Shaping a minibinder against a bacterial DinB-like protein

Our target was a bacterial DinB-like domain-containing protein, possibly just one domain of it. Its site combined a glutamate-rich helical surface with loops bearing aromatic and charged side chains.

The target sequence: MSIFSDKLEEFKQVKYEVKSLIDLFPPSKREEVLFDKWTLKDVIAHLSHWMEDDLHALNNLAHGKKSYWYPDIEKFNKEGVEKRKKLSWTLVCDEFVSLISNLEAAYTNLPIELQESDMWENHEGTPLRSLIVDIEHWSEEHVPSLTKALEKLGIGAN

The starting binder, 69 residues long: MEKLREAARKAFERQLRSSKGSSISEEEIDALLDEADKRFARMSAEELKSAIRKYSRGGPFYLAAVLDD

The two are predicted to dock like this:
């Protein structure tokens, strides 16, 4: 089993874990500020924004094109939340679930020869590297934060 | 304050490593982390929080995981 296949499986597991944690929050807590300046709805919007960018980059790579490297993380995060701020919980969640499915399919269908090909016009970065970075983002930042918030609400995952 | 400095350092390191593949060496990363440690040591709590939001993909969400309430 290749390293890419192992990371893709790990990616699927961490996304399932985060979605499961999100689903444990009661409806009354969906638009309450629980995460510094962010609500749970904002977190979902933020994750969708990153997945949408990854999906776009993978689609470009599959068609022989490179994407633009985004250098300003804080601005990117703000744009993702602001873009979706007026959407309902249902619409934000529908987009989130759809992007998970589409992104997993894009990685699964990616030709083997592209798995370690550069995706960016002005930087080095491959689909394998994107999987590793996404796993770290979700597992090291969001799993702990969601778990901690649930524990404060009296809702333990274990 | 120790938790905030640790989190800022981790966020900065992840940002450095998430820039492309092998274009930055372990020696370069170590040197940049040493410089960053000096900067973080001089920062207030509010400046460290700002650094965490700036460097981490999770931004305010990661900051919330670090803070003790």
């Amino acid at each position: 089993m290749s390293i890419f296949s192992d990371k893709l499986e790990e990616f699927k597991q961490v996304k399932y874990e985060v979605k499961s944690l999100i689903d444990l929050f009661p409806p009354s807590k969906r638009e309450e500020v629980l995460f510094d300046k962010w609500t749970l709805k904002d977190v979902i919007a933020h994750l969708s924004h990153w997945m949408e960018d990854d999906l776009h980059a993978l689609n470009n790579l599959a068609h022989g094109k490179k994407s633009y490297w985004y250098p300003d993380i804080e601005k990117f995060n703000k744009e993702g939340v602001e873009k979706r701020k007026k959407l309902s919980w249902t619409l934000v969640c529908d987009e989130f679930v759809s992007l998970i499915s589409n992104l997993e399919a894009a990685y699964t269908n990616l030709p083997i020869e592209l798995q370690e090909s550069d995706m960016w016009e002005n930087h080095e970065g491959t689909p394998l590297r994107s999987l590793i970075v996404d796993i770290e983002h979700w597992s090291e930042e969001h799993v702990p934060s969601l778990t901690k918030a649930l524990e404060k609400l009296g809702i333990g995952a274990n | 304050m120790e938790k905030l400095r640790e989190a800022a350092r981790k966020a900065f390191e992840r940002q450095l490593r998430s820039s492309k593949g092998s274009s930055i060496s372990e020696e370069e990363i170590d040197a940049l982390l040493d410089e960053a440690d000096k900067r973080f040591a001089r920062m207030s709590a509010e400046e460290l929080k700002s650094a965490i939001r700036k460097y981490s993909r999770g931004g305010p969400f990661y900051l919330a995981a670090v803070l003790d309430d």

Every structure and outcome here was computed, so what I say about binding reflects predicted interface quality, untested by experiment.

At the outset, the binder's first helix faced target V133, E140 and E141, while its fourth lay across target F35, W38 and S145. Each mutant carried replacements in the binder and was compared with the reference, the best design up to that point.

1. We began with S to Y at position 23 and R to T at position 53, and predicted binding was far weaker. Binder S23, in a loop, had only grazed target E124, whereas R53, in the third helix, had formed a salt bridge with target D36. Losing that charge may have mattered, but the mutant could not be placed reliably.

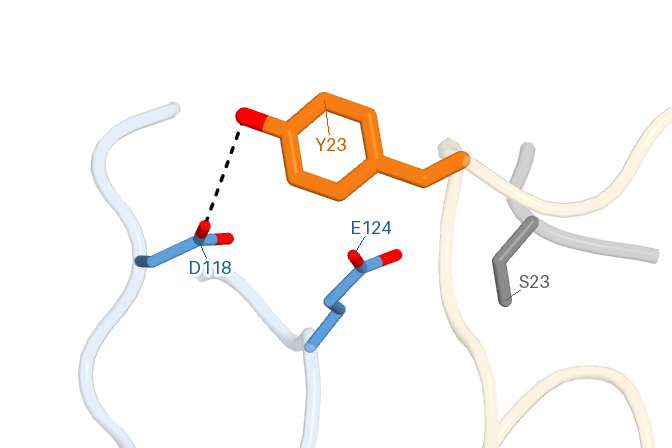
S to Y at binder position 23 near target D118 and E124, with the old side chain gray, the new one orange and target residues blue. In every panel, a dashed line is a polar contact in that particular model; the description keeps to bonds found in a majority of the models.

2. K to D at position 20, R to E at position 53 and A to K at position 64 brought a large predicted loss. No dependable pose emerged. Repulsion was a plausible cause, since binder position 20 had lain near target E124 and position 53 beside target D36, and both were now acidic.

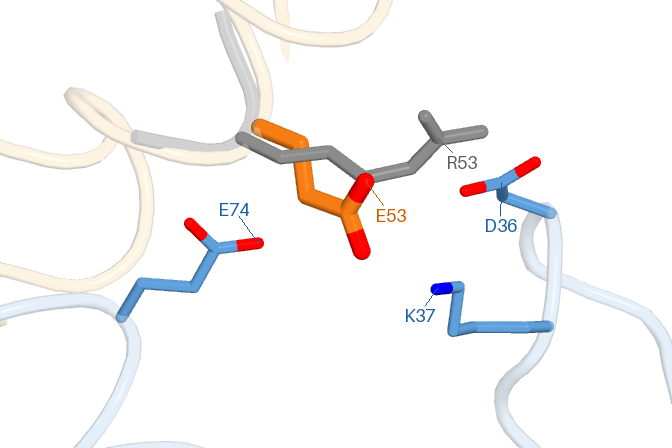
R to E at position 53, overlaid on the reference pose, with target D36, K37 and E74.

3. With Q to D at position 15 and A to L at position 64, the mutant came out ahead in the prediction. In the fourth helix, leucine kept alanine's contact with target F35 and also reached S145, K148 and A149. In the first, aspartate only brushed target I73, where glutamine had packed. The wider packing may have helped, though neither replacement was tested alone. Both entered the reference.

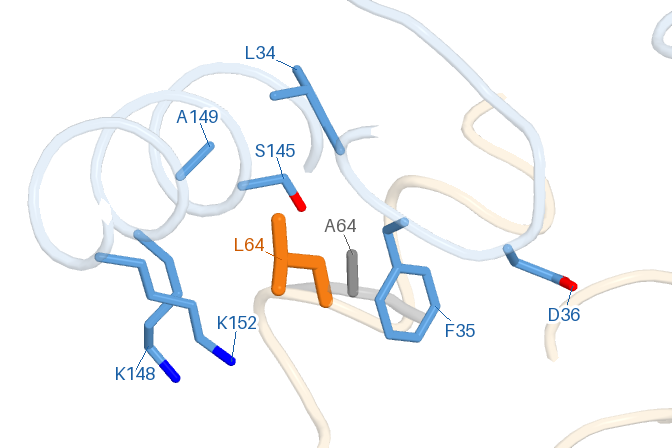
A to L at position 64, with target F35, S145, K148 and A149.

4. Next came S to R at positions 18 and 19, with F to P at position 61, and the modelled interface improved. Where serine had hardly reached the target, binder R18 formed salt bridges with E136 and E141, a natural match for that acidic surface. Binder R19 added packing against target W69 and a hydrogen bond to the P71 backbone. Proline gave up some of phenylalanine's contacts but stayed against target F35 and W38. All three were carried forward.

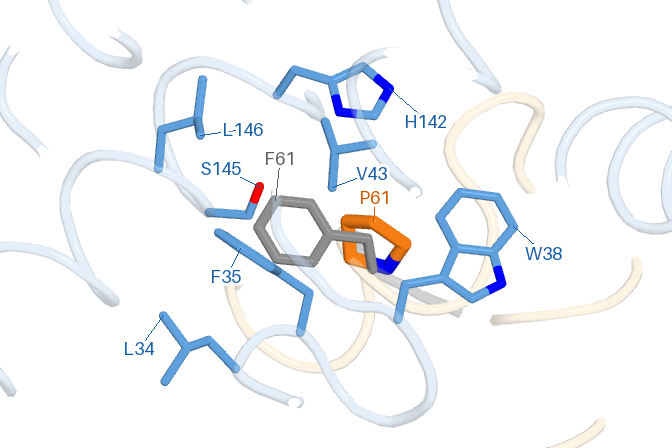
F to P at position 61, with target F35, W38, V43 and H142.

5. R to F at position 53, G to K at position 58 and D to E at position 69 put the mutant far behind in the prediction. Its placement was uncertain. Phenylalanine could not pair with target D36, and lysine may have crowded the loop where glycine's backbone had bonded to target E141.

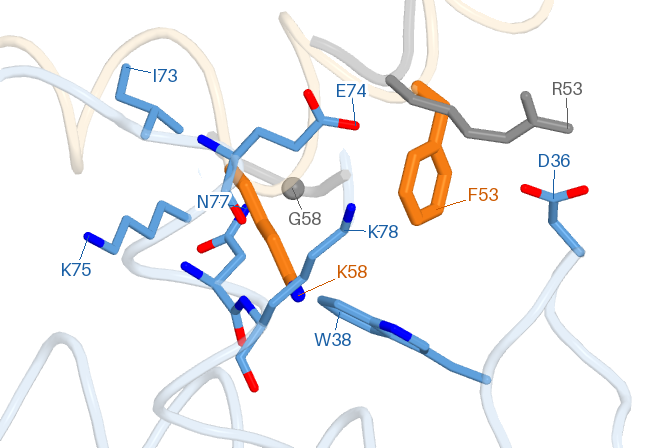
R to F at position 53 and G to K at position 58, overlaid on the reference pose, with target D36, W38 and N77.

6. For R to I at position 18, G to D at position 58 and D to G at position 69, predicted binding was much weaker. The side chains that had paired with target E136, E141 and K152 were gone, and an acid now occupied a position near E141. Without a trustworthy pose, that electrostatic explanation remained a guess.

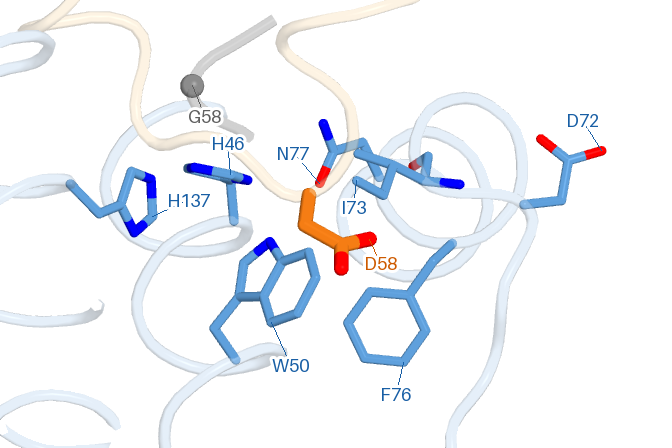
G to D at position 58, overlaid on the reference pose, with target H46, W50, N77 and H137.

7. After K to Y at position 10, R to N at position 57 and G to N at position 58, the modelled interface deteriorated sharply, leaving no clear pose. Binder K10 had been peripheral, but the loop residue R57 had rested on target W50 and H137. Asparagine was perhaps too short to do likewise.

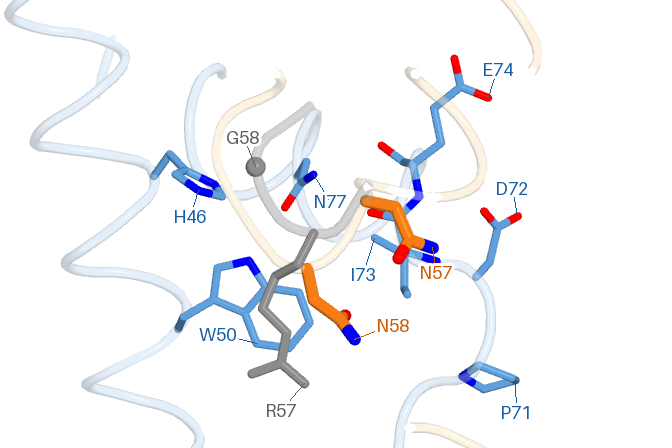
R to N at position 57 and G to N at position 58, overlaid on the reference pose, with target H46, W50 and N77.

8. G to A at position 58, G to I at position 59 and L to E at position 63 left the prediction about level. Alanine packed against target E141 and H142, and isoleucine against W38, H46 and N77. However, the binder shifted, its R19 left target W69, and the new glutamate approached the like charge of target E141. Gains and losses apparently cancelled, and the reference stood.

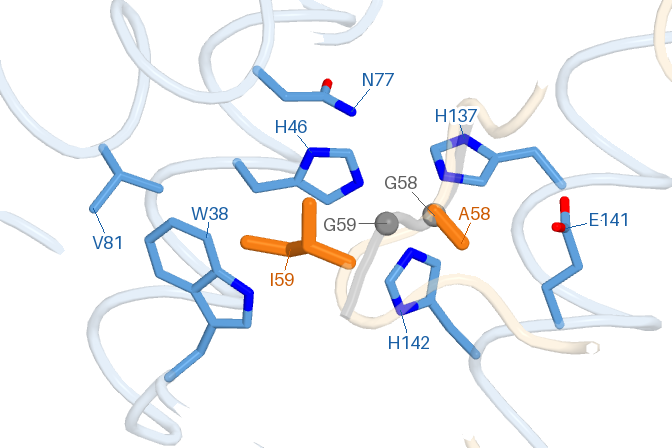
G to A at position 58 and G to I at position 59, with target W38, H46, N77 and E141.

9. R to D at position 14 and R to K at position 19 produced a large predicted loss. No pose was convincing, but binder R14 had paired with target E141, which aspartate would be expected to repel. Lysine also lacked the flat guanidinium group that may have suited target W69.

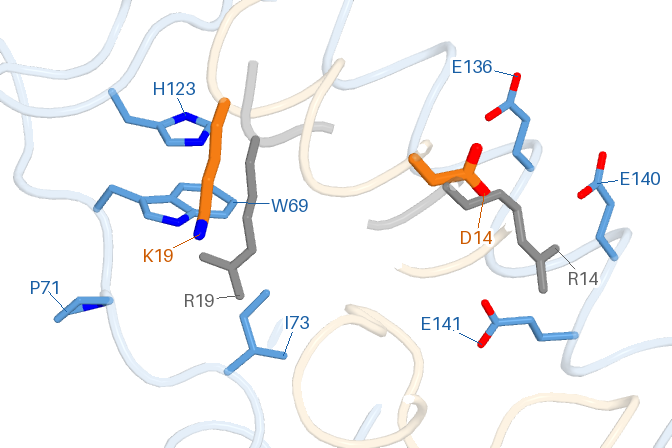
R to K at position 19 and R to D at position 14, with target W69, P71, E136 and E141.

10. The mutant with S to Y at position 22, P to D at position 60 and L to E at position 67 came out far behind in the prediction. Binder P60 had nestled against target D36, K37 and W38, and aspartate now put a negative charge beside D36, probably unfavorably. Binder position 67 lost its backbone bond to target K148, while tyrosine added packing against target R129.

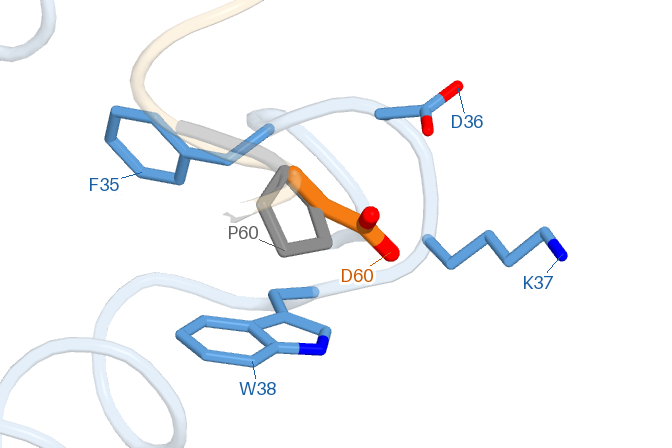
P to D at position 60, with target F35, D36, K37 and W38.

11. With R to L at position 14, A to S at position 65 and D to M at position 69, predicted binding was far weaker. These removed the charges paired with target E141 and K152 and put a polar group where alanine had met target P144 and S145. The model found no reliable arrangement to show which mattered.

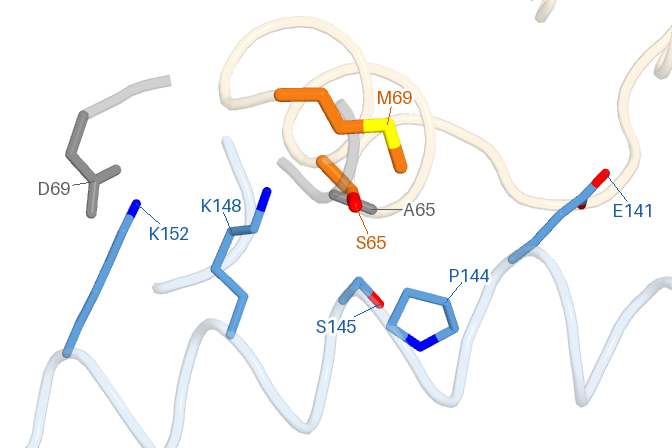
A to S at position 65 and D to M at position 69, with target P144, S145 and K152.

12. A to D at position 45, Y to F at position 62 and L to A at position 64 gave a predicted gain. Binder position 45, in the third helix, had no stable target contact before or after, and phenylalanine lay against target E141 as tyrosine had. The restored alanine touched target F35 and D36, giving up K148 and A149. These contacts did not explain the gain. The mutant became the reference.

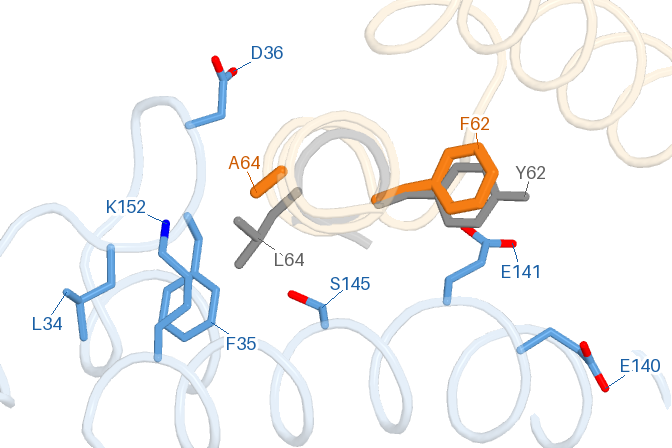
L to A at position 64 and Y to F at position 62, with target F35, D36 and E141.

13. Then came R to Q at position 57, L to A at position 63 and A to S at position 65, and the modelled interface deteriorated severely. Shorter side chains may have sacrificed arginine's packing against target W50 and H137, and leucine's against target D36, although the pose was too uncertain to tell.

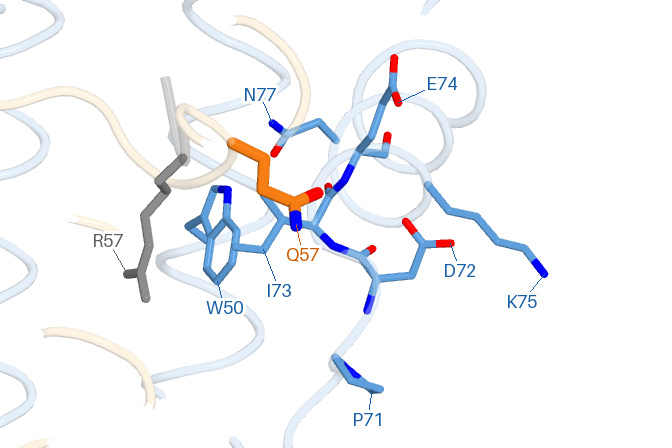
R to Q at position 57, overlaid on the reference pose, with target W50, I73 and N77.

14. R to M at position 14, K to Y at position 54 and D to L at position 69 made predicted binding weaker. Methionine and leucine still touched target E141 and K148, but salt bridges had given way to simple packing, a likely cost. Binder K10 took over the pairing with target E140, and binder position 54 stayed marginal.

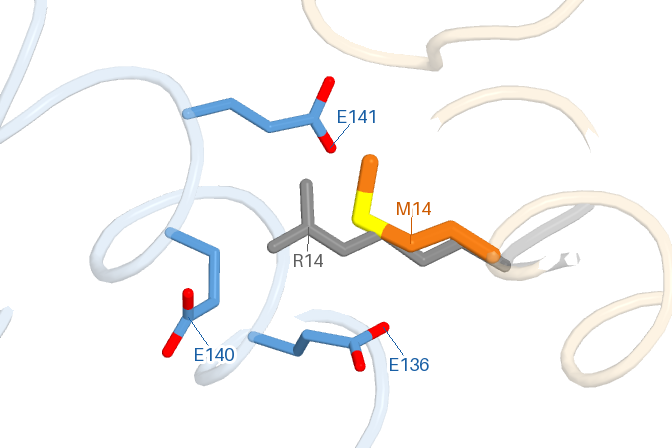
R to M at position 14, with target E136, E140 and E141.

15. R to K at position 18 and S to I at position 56 led to a large predicted loss, with no settled pose. Lysine kept the charge but perhaps could not span target E136 and E141 as arginine had. The bulkier isoleucine, in a binder loop that had skimmed target I73 and N77, could equally have been responsible.

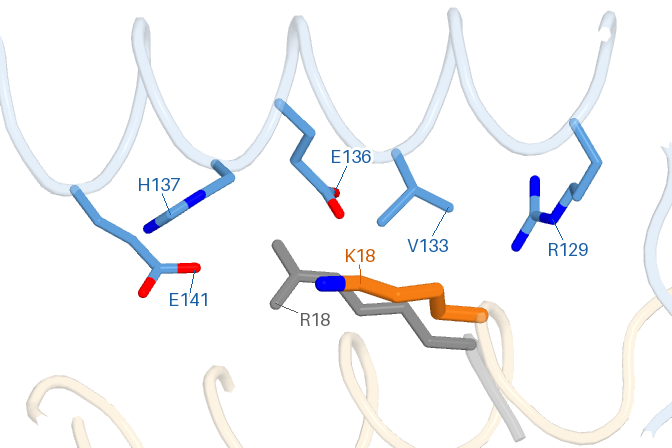
R to K at position 18, overlaid on the reference pose, with target V133, E136 and E141.

16. Combining R to N at position 18 with A to L at position 64 left the mutant far behind in the prediction. Asparagine still touched target V133 but lacked the bridges to E136 and E141, probably an important loss. Leucine, which had packed broadly in mutant 3, made no lasting contact here, so its fit seemed to depend on context.

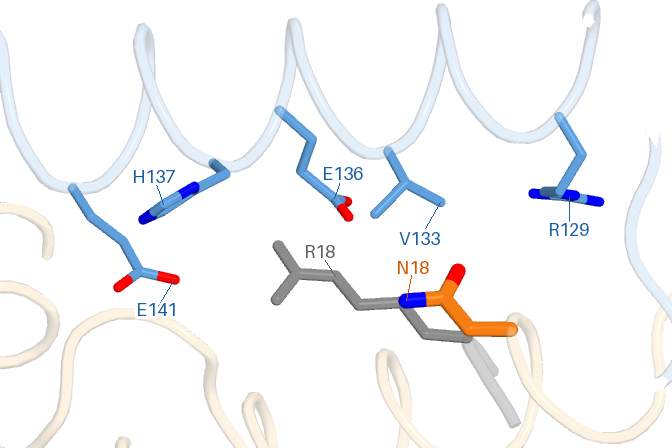
R to N at position 18, with target V133, E136 and E141.

17. With R to Y at position 18, R to K at position 53 and P to L at position 61, the modelled interface deteriorated greatly. Tyrosine reached target W69 and W120, lysine kept the bridge to target D36, and leucine added target V43. These apparently could not offset the loss of binder R18's salt bridges and of the packing by binder L63 and A64.

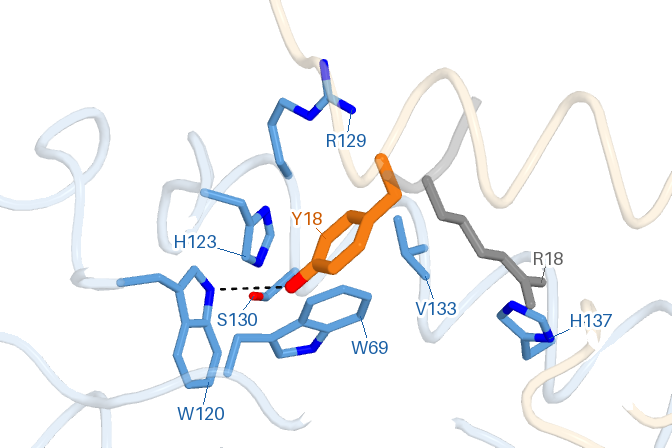
R to Y at position 18, with target W69, W120, H123 and V133.

18. For R to Q at position 17 and D to Y at position 69, predicted binding was much weaker. Binder R17 had made a backbone hydrogen bond with target R129, and the terminal D69 a salt bridge with target K148. Neither new residue held a contact, and binder R14 also let go of target E140, suggesting a wider loosening.

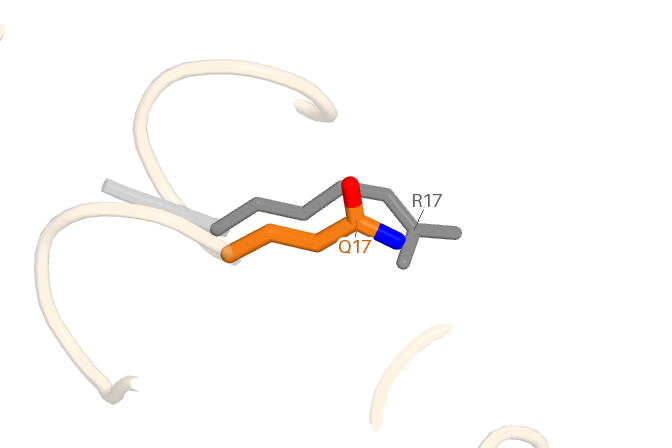
R to Q at position 17, with the old binder overlaid on the new pose and no target residue near enough to draw.

19. S to A at position 22, P to V at position 60 and D to E at position 68 brought a large predicted loss. Alanine lacked serine's hydrogen bond to target E124, while glutamate preserved the bridge to target K152. Valine still met target D36 and W38, but binder P61 lost target F35 and binder L63 lost target D36. Proline may have helped seat that helix.

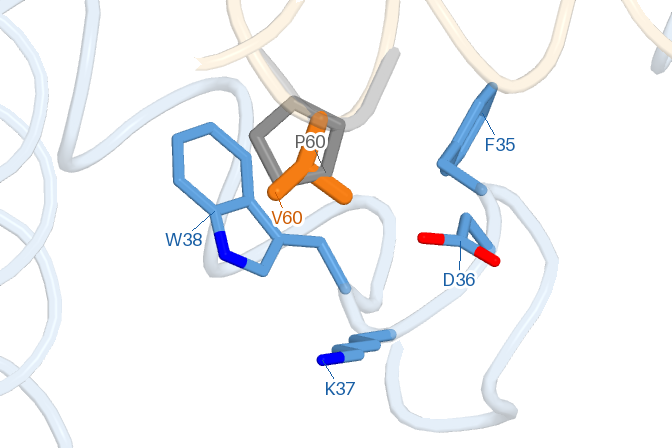
P to V at position 60, with target F35, D36, K37 and W38.

The best design overall was therefore mutant 12, which came out far ahead of the start in the prediction and had a confidently modelled interface. It differed from the starting binder in carrying D15, R18, R19, D45, P61 and F62.

Its sequence: MEKLREAARKAFERDLRRRKGSSISEEEIDALLDEADKRFARMSDEELKSAIRKYSRGGPPFLAAVLDD

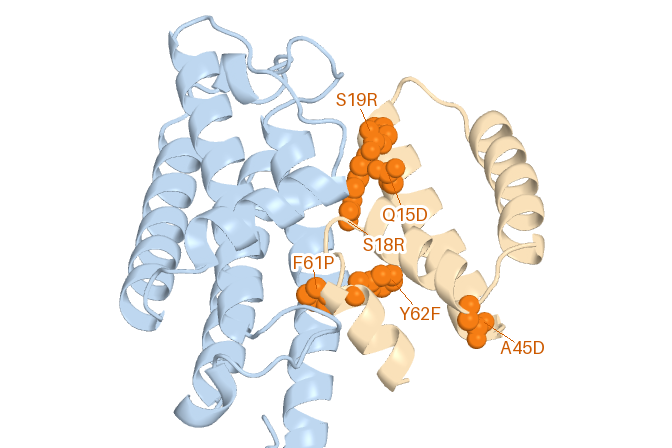
The whole final complex, with the target pale blue, the binder pale orange and side chains that differ from the start as orange spheres.

So what did this target want? The predictions favored an arginine-rich first helix, with binder R14 and R18 facing target E136, E140 and E141, binder R17 by target R129, and binder R19 against target W69. They favored keeping binder S22 near target E124, binder R53 near target D36, and the long binder R57 against target W50 and H137, followed by a small residue at position 58. In the fourth helix, they favored compact nonpolar residues at positions 60, 61 and 64 against the target loop bearing F35 and W38, then an acidic tail for target K148 and K152.

They disfavored mutants that put acids beside the target's acids, stripped away salt bridges, or exchanged binder R18 or R19 even for lysine. Because replacements always came in groups, each of these single-position preferences remained an inference.